Minibinder substitutions against a Tat pathway signal protein

The target is the Tat pathway signal protein from Hyphomicrobiales.

Target sequence: MTFRFAPALAVLLLALPASAQETAPAAIPDPSLALELNALQQGESGCRVTFLATNGLGAPLERAAVEVALFDASGAIDRIVNLDFKALAEDKTKVLQFELSGLDCANLGRVLVNDIPACEGAGLEPGACLAGLTTSARPDIEFGV

Starting binder sequence: SGMTPAEYRERLAELREMMRMLQDPEVRAMLMRNGLTAAQIDRMFRDALREYREVAREARAAQ

The two are predicted to dock like this:
Amino acid sequence: MTFRFAPALAVLLLALPASAQETAPAAIPDPSLALELNALQQGESGCRVTFLATNGLGAPLERAAVEVALFDASGAIDRIVNLDFKALAEDKTKVLQFELSGLDCANLGRVLVNDIPACEGAGLEPGACLAGLTTSARPDIEFGV
Amino acid sequence: SGMTPAEYRERLAELREMMRMLQDPEVRAMLMRNGLTAAQIDRMFRDALREYREVAREARAAQ
């Protein structure tokens, strides 16, 4: 005769209510004017540069223009040019191509935002484009302020 | 002051050029090689077309 006693201790696992995780309110993105240098295409007479511009400033741009200084691979200044993005609707991305005459694309080392000669739109404070400016490059080129 | 007839023409011309470019197979291929999806390019085209129609209506109403 053998008695086996197995004490079954029922541990009541209290399911903790998922504490109301305060979901952070959907973050309002910081206002931005995003410029991406997307492509360089070597032509016979110069370098064609493709930019993407996205207006995240929270209001339409009736005109946006950015003055850039181009530096060669040695760090010497090549030229200063005005990139006129023209009108840029709120939350839209515009693709623009600029022809840089006499430029060898392989010799482009850096693009510096030198000035913002136009940042025009109802509901935009002066300097909104500079304050919101973000830059990126797909090619291995420094692009920034 | 509001937009002039010349300003309407310029804005419509810009939107037409963007739509043409986003339908160009060489431009599309380049953008896709450089990180855009076909869906992103198609959205950019649809947004340009919608804006073109809106601006064209405004231009006619301003005559």

All structures and binding outcomes here are computed predictions, not measurements.

1. Q: What does valine in place of Met18, in binder helix 1, do? A: It is strongly disfavored by the calculation. Methionine rests against target Lys94, whereas the valine candidate has no reliably predicted binding position. A short, branched side chain may be unable to reach the target strand.

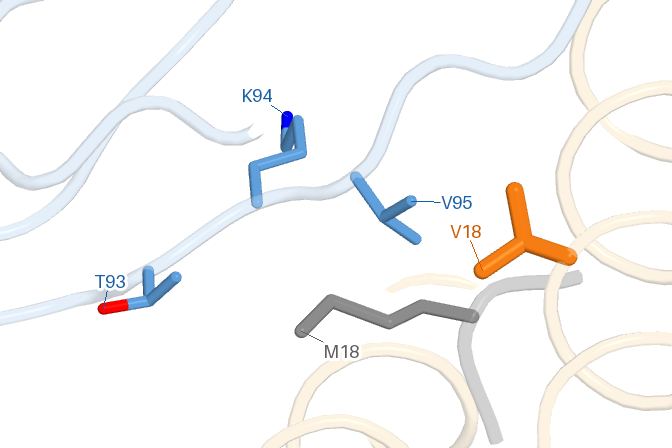
Valine in place of binder Met18 near target Thr93, Lys94 and Val95, with the old side chain gray, the new one orange and target residues blue. The close-ups each come from a single predicted structure, whose polar contacts are dashed; some don't hold up in repeat predictions, and the text doesn't count them.

2. Q: How does valine in place of Met44, in binder helix 3, fare? A: The modelled interaction gets stronger, making this the best design so far. Valine keeps methionine's contact with target Thr93 but gives up Val95. Binder Met18 now touches target Val95, and binder Asn34 packs against target Arg138, so the benefit may come from the binder settling differently.

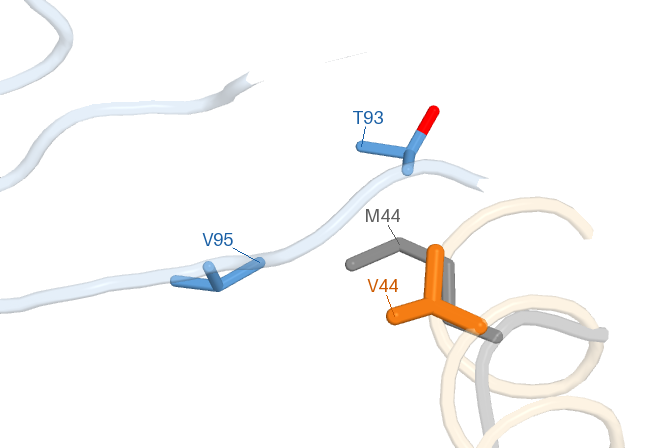
Valine in place of binder Met44, with target Thr93 and Val95.

3. Q: With binder Val44 present, what comes of valine in place of Met18? A: It is again predicted to be highly deleterious. Methionine here touches target Lys94 and Val95, and without it no convincing complex emerges. Valine appears ill suited to this site with either residue at position 44.

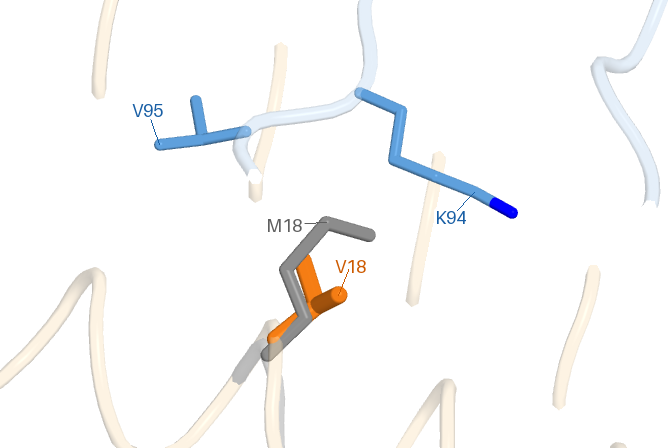
Valine in place of binder Met18, overlaid on the earlier pose, with target Lys94 and Val95.

4. Q: What about serine in place of Met30, in binder helix 2? A: The calculation strongly disfavors it. Methionine lies across target Ala39, Gln41 and Thr50, while the serine candidate cannot be placed with confidence. Small, polar serine probably leaves this strand surface uncovered.

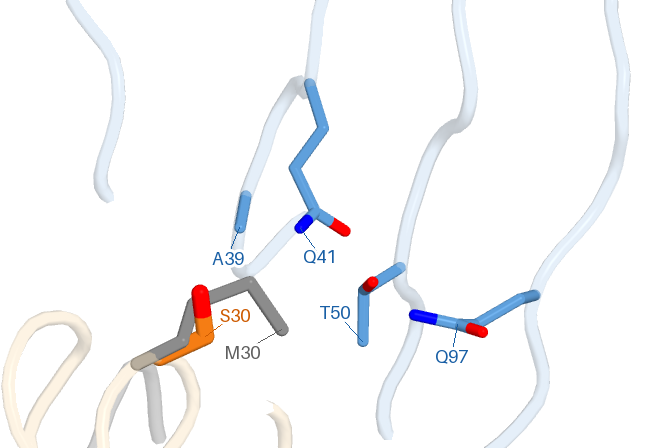
Serine in place of binder Met30, overlaid on the earlier pose, with target Ala39, Gln41, Thr50 and Gln97.

5. Q: What happens with glutamine in place of Glu14 and phenylalanine in place of Met18, both in binder helix 1? A: The pair is predicted to be highly deleterious. Beforehand, Glu14 touches target Lys86 and forms a salt bridge with Lys94, while binder Met18 meets target Lys94 and Val95. Afterwards the binding position is uncertain. Lost charge, aromatic bulk or both could be responsible.

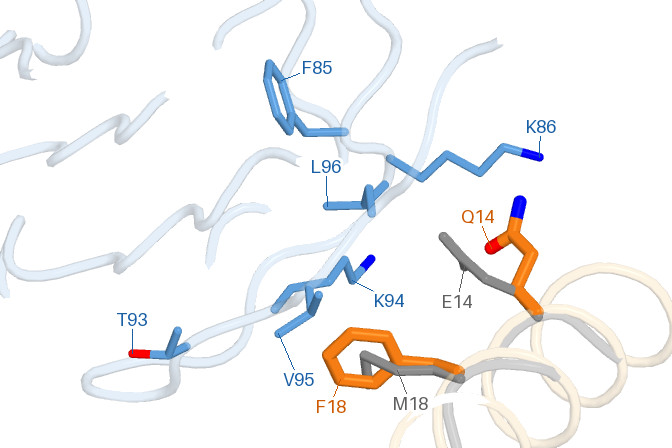
Glutamine and phenylalanine in place of binder Glu14 and Met18, overlaid on the earlier pose, with target residues including Lys86, Lys94 and Val95.

6. Q: How does aspartate in place of Asn34, in binder helix 2, fare? A: It is heavily disfavored by the calculation. Asparagine's backbone hydrogen-bonds to target Asn38 and Arg138, and its side chain bonds to Asn38 as well. Aspartate yields no dependable complex. Its shape is similar, but it adds a charge and lacks the amide hydrogen-bond donor, either of which may upset this arrangement.

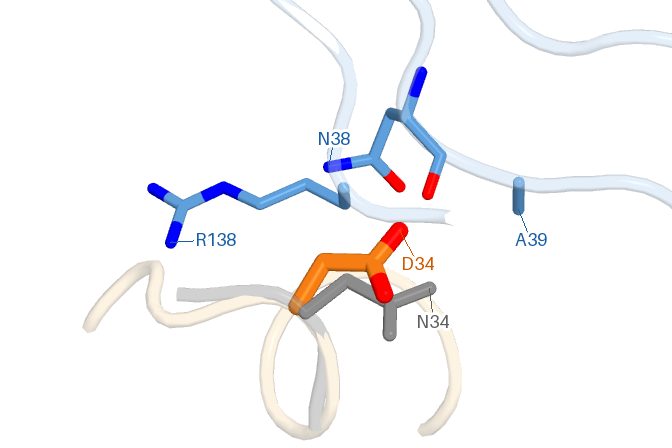
Aspartate in place of binder Asn34, overlaid on the earlier pose, with target Asn38, Ala39 and Arg138.

7. Q: What does glutamine in place of Met18, in binder helix 1, do? A: It is predicted to be beneficial and is carried forward with Val44. Methionine packs against target Lys94 and Val95; glutamine keeps the Val95 contact and adds a hydrogen bond to that residue's backbone. An amide with methionine's reach seems to suit this strand, although binder Asn34 loses its packing against target Arg138.

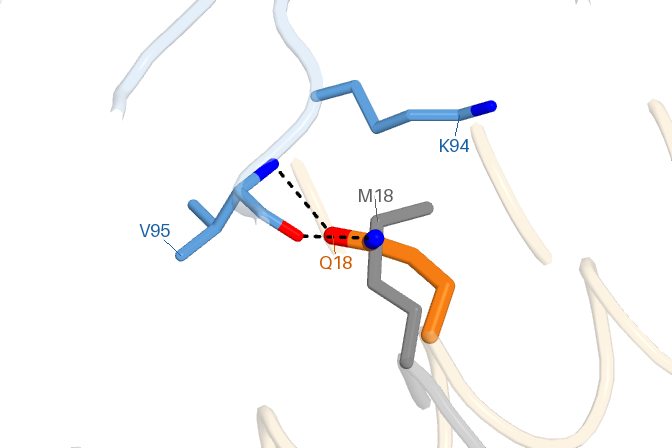
Glutamine in place of binder Met18, with target Lys94 and Val95.

8. Q: What about serine in place of Gln18 at the same binder site? A: The modelled interaction gets weaker, so glutamine stays. Serine only grazes target Val95 and is presumably too short for the backbone hydrogen bond. Binder Arg11 also loses contact with target Ala87, and a salt bridge gained between binder Asp47 and target Lys92 does not compensate.

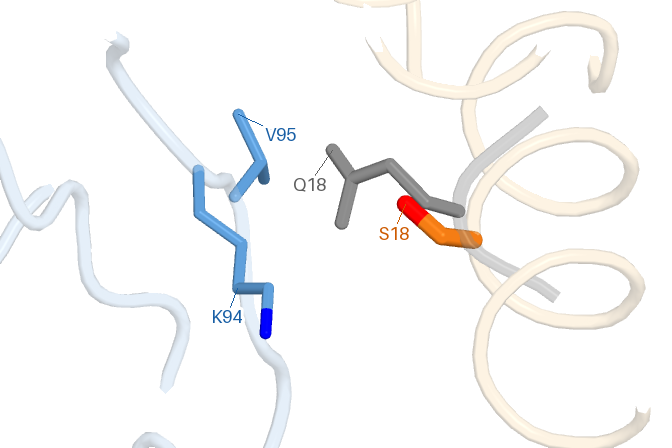
Serine in place of binder Gln18, with target Lys94 and Val95.

9. Q: What follows from valine in place of Arg11, in binder helix 1? A: The calculation disfavors this candidate. Arginine leans on Ala87 in a target loop, whereas valine makes no lasting contact with the target. Since arginine forms no salt bridge with the target, its length may be what matters.

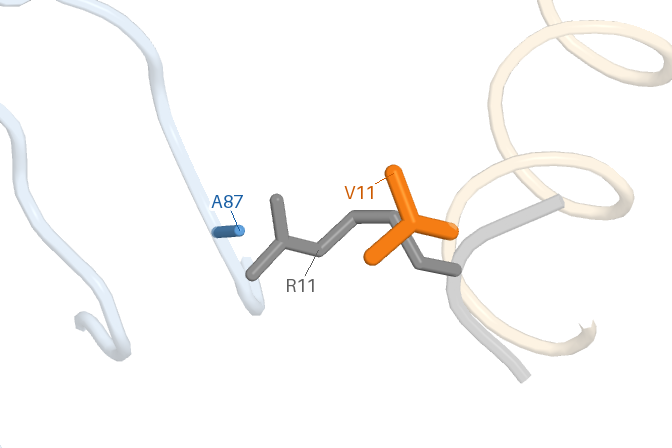
Valine in place of binder Arg11, with target Ala87.

10. Q: How does isoleucine in place of binder Arg11 fare? A: The modelled interaction gets much weaker than with arginine. Isoleucine also loses target Ala87, consistent with a need for reach. The contacts do not explain why it costs more than valine.

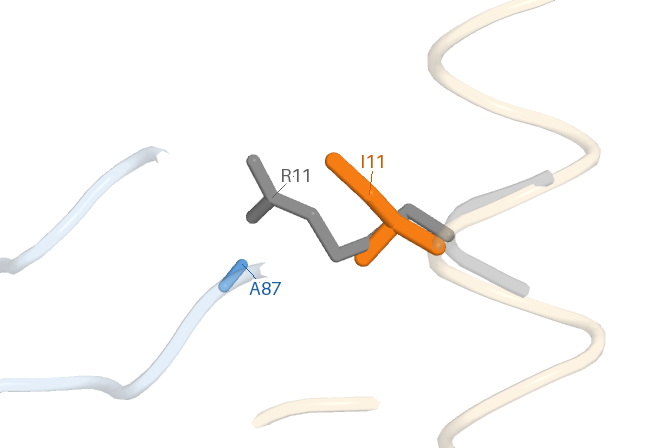
Isoleucine in place of binder Arg11, with target Ala87.

11. Q: What happens with aspartate in place of Glu14, in binder helix 1? A: This candidate is favored by the calculation and becomes the best design so far. Aspartate keeps the salt bridge to target Lys94, and binder Gln18 gains packing against that lysine. The contact with target Lys86 drops out, though it reappears in later models of this design. The shorter acid may hold Lys94 closer to the helix.

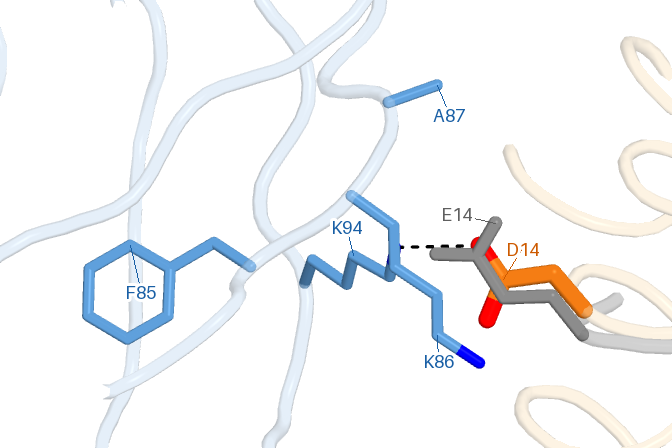
Aspartate in place of binder Glu14, with target Phe85, Lys86, Ala87 and Lys94.

12. Q: What comes of leucine in place of Met30 and methionine in place of Val44, in binder helices 2 and 3? A: Together they are predicted to be beneficial, and both are kept. Leucine retains target Ala39 and Gln41 but loses Thr50, while the restored methionine touches target Thr93 as valine does. Binder Met21 and Leu22 both lose contact with target Val95. These contacts do not explain the gain, and neither substitution can be credited alone.

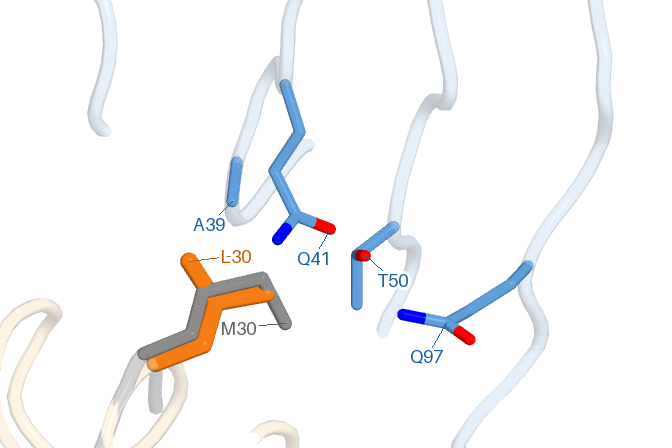
Leucine in place of binder Met30, with target Ala39, Gln41, Thr50 and Gln97.

13. Q: What does serine in place of Asp14, in binder helix 1, do? A: The modelled interaction gets far weaker. The salt bridge to target Lys94 becomes a hydrogen bond, and packing against Lys86 disappears. Binder Glu10 gains a salt bridge to target Lys86, but that apparently cannot replace a negative charge at position 14.

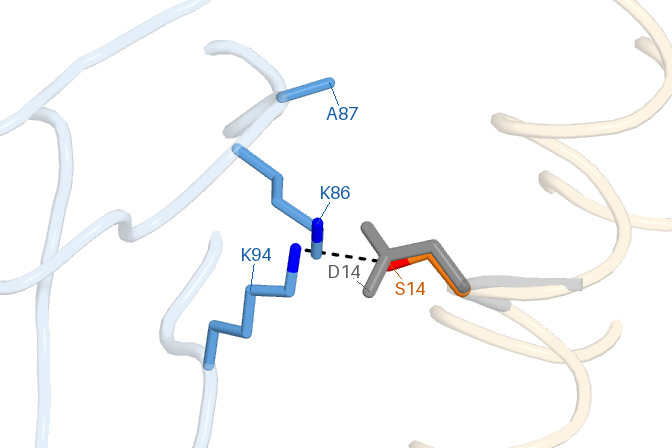
Serine in place of binder Asp14, with target Lys86, Ala87 and Lys94.

14. Q: What about threonine in place of binder Asp14? A: It too is strongly disfavored by the calculation, so aspartate stays. Threonine merely brushes target Lys86 and Lys94, with no salt bridge. Binder Glu10 again pairs with target Lys86, and binder Met21 regains target Val95, yet the missing charge seems to outweigh both.

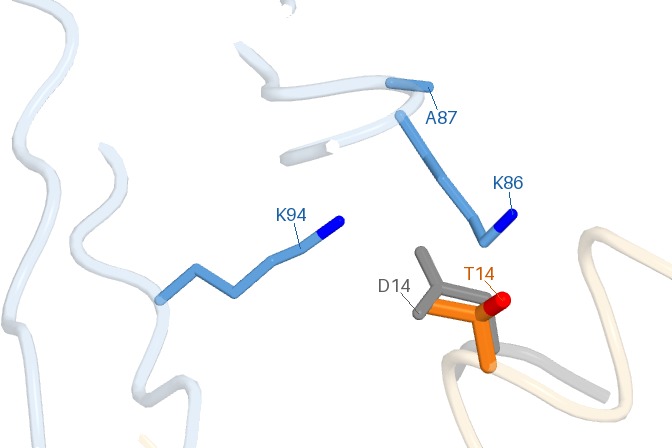
Threonine in place of binder Asp14, with target Lys86, Ala87 and Lys94.

15. Q: How does lysine in place of Glu26, in binder helix 2, fare? A: It is predicted to be roughly neutral and is not carried forward. Neither residue contacts the target consistently, which probably explains why reversing the charge matters so little.

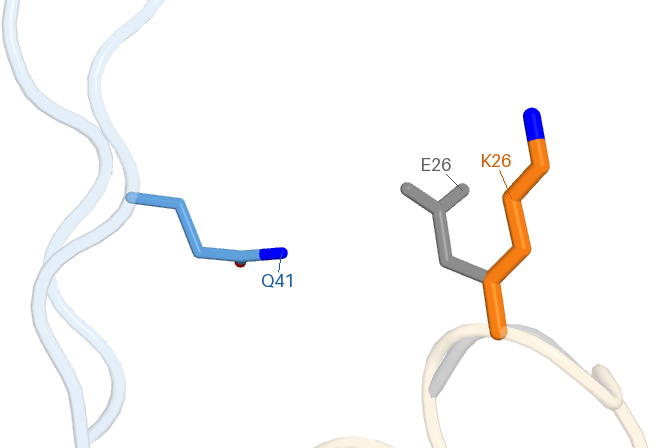
Lysine in place of binder Glu26, with target Gln41.

16. Q: What happens with tyrosine in place of Asn34, in binder helix 2? A: The calculation strongly disfavors it. Tyrosine adds packing against target Asn38, Ala39 and Arg138, but of the two hydrogen bonds from the binder backbone, it keeps the one to Arg138 and loses the one to Asn38. The bulky ring may push that backbone out of position.

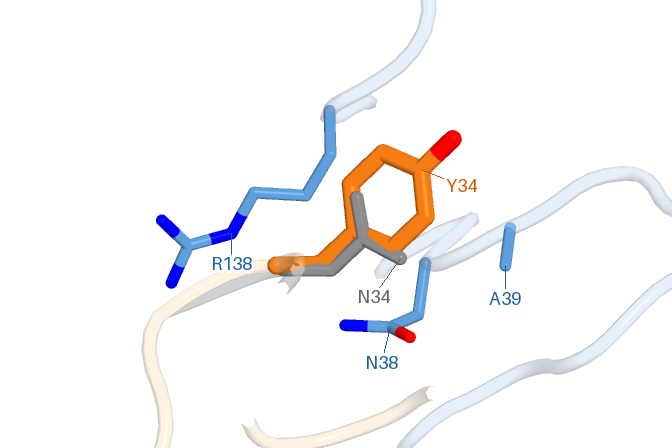
Tyrosine in place of binder Asn34, with target Asn38, Ala39 and Arg138.

The best design overall is candidate 12, whose modelled interaction is far stronger than that of the starting binder. It carries aspartate in place of Glu14, glutamine in place of Met18 and leucine in place of Met30, with position 44 back to methionine.

Final binder sequence: SGMTPAEYRERLADLREQMRMLQDPEVRALLMRNGLTAAQIDRMFRDALREYREVAREARAAQ

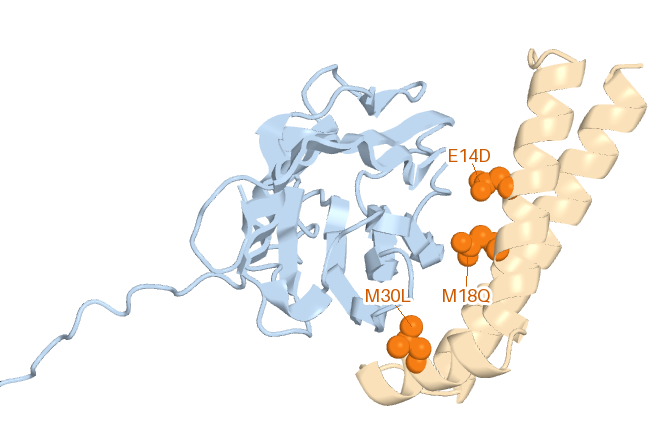
The whole final complex, with the target pale blue, the binder pale orange and side chains that differ from the start as orange spheres.

What does this target want from a binder? Along binder helix 1, the predictions favor a long side chain at position 11, where arginine reaches target Ala87, and an acid at 14, preferably aspartate, to pair with target Lys94. At 18 they favor a long, unbranched residue, especially glutamine, which can hydrogen-bond to the backbone of target Val95.

In binder helix 2, they favor a sizeable hydrophobic residue at 30, over target Ala39 and Gln41, and asparagine at 34, whose backbone bonds to target Asn38 and Arg138. In helix 3, either methionine or valine at 44 covers target Thr93: valine is preferred in the starting design, while the best design pairs methionine with Leu30.

The predictions argue against valine or isoleucine at binder position 11, uncharged serine or threonine at 14, valine or serine at 18, serine at 30, and aspartate or tyrosine at 34.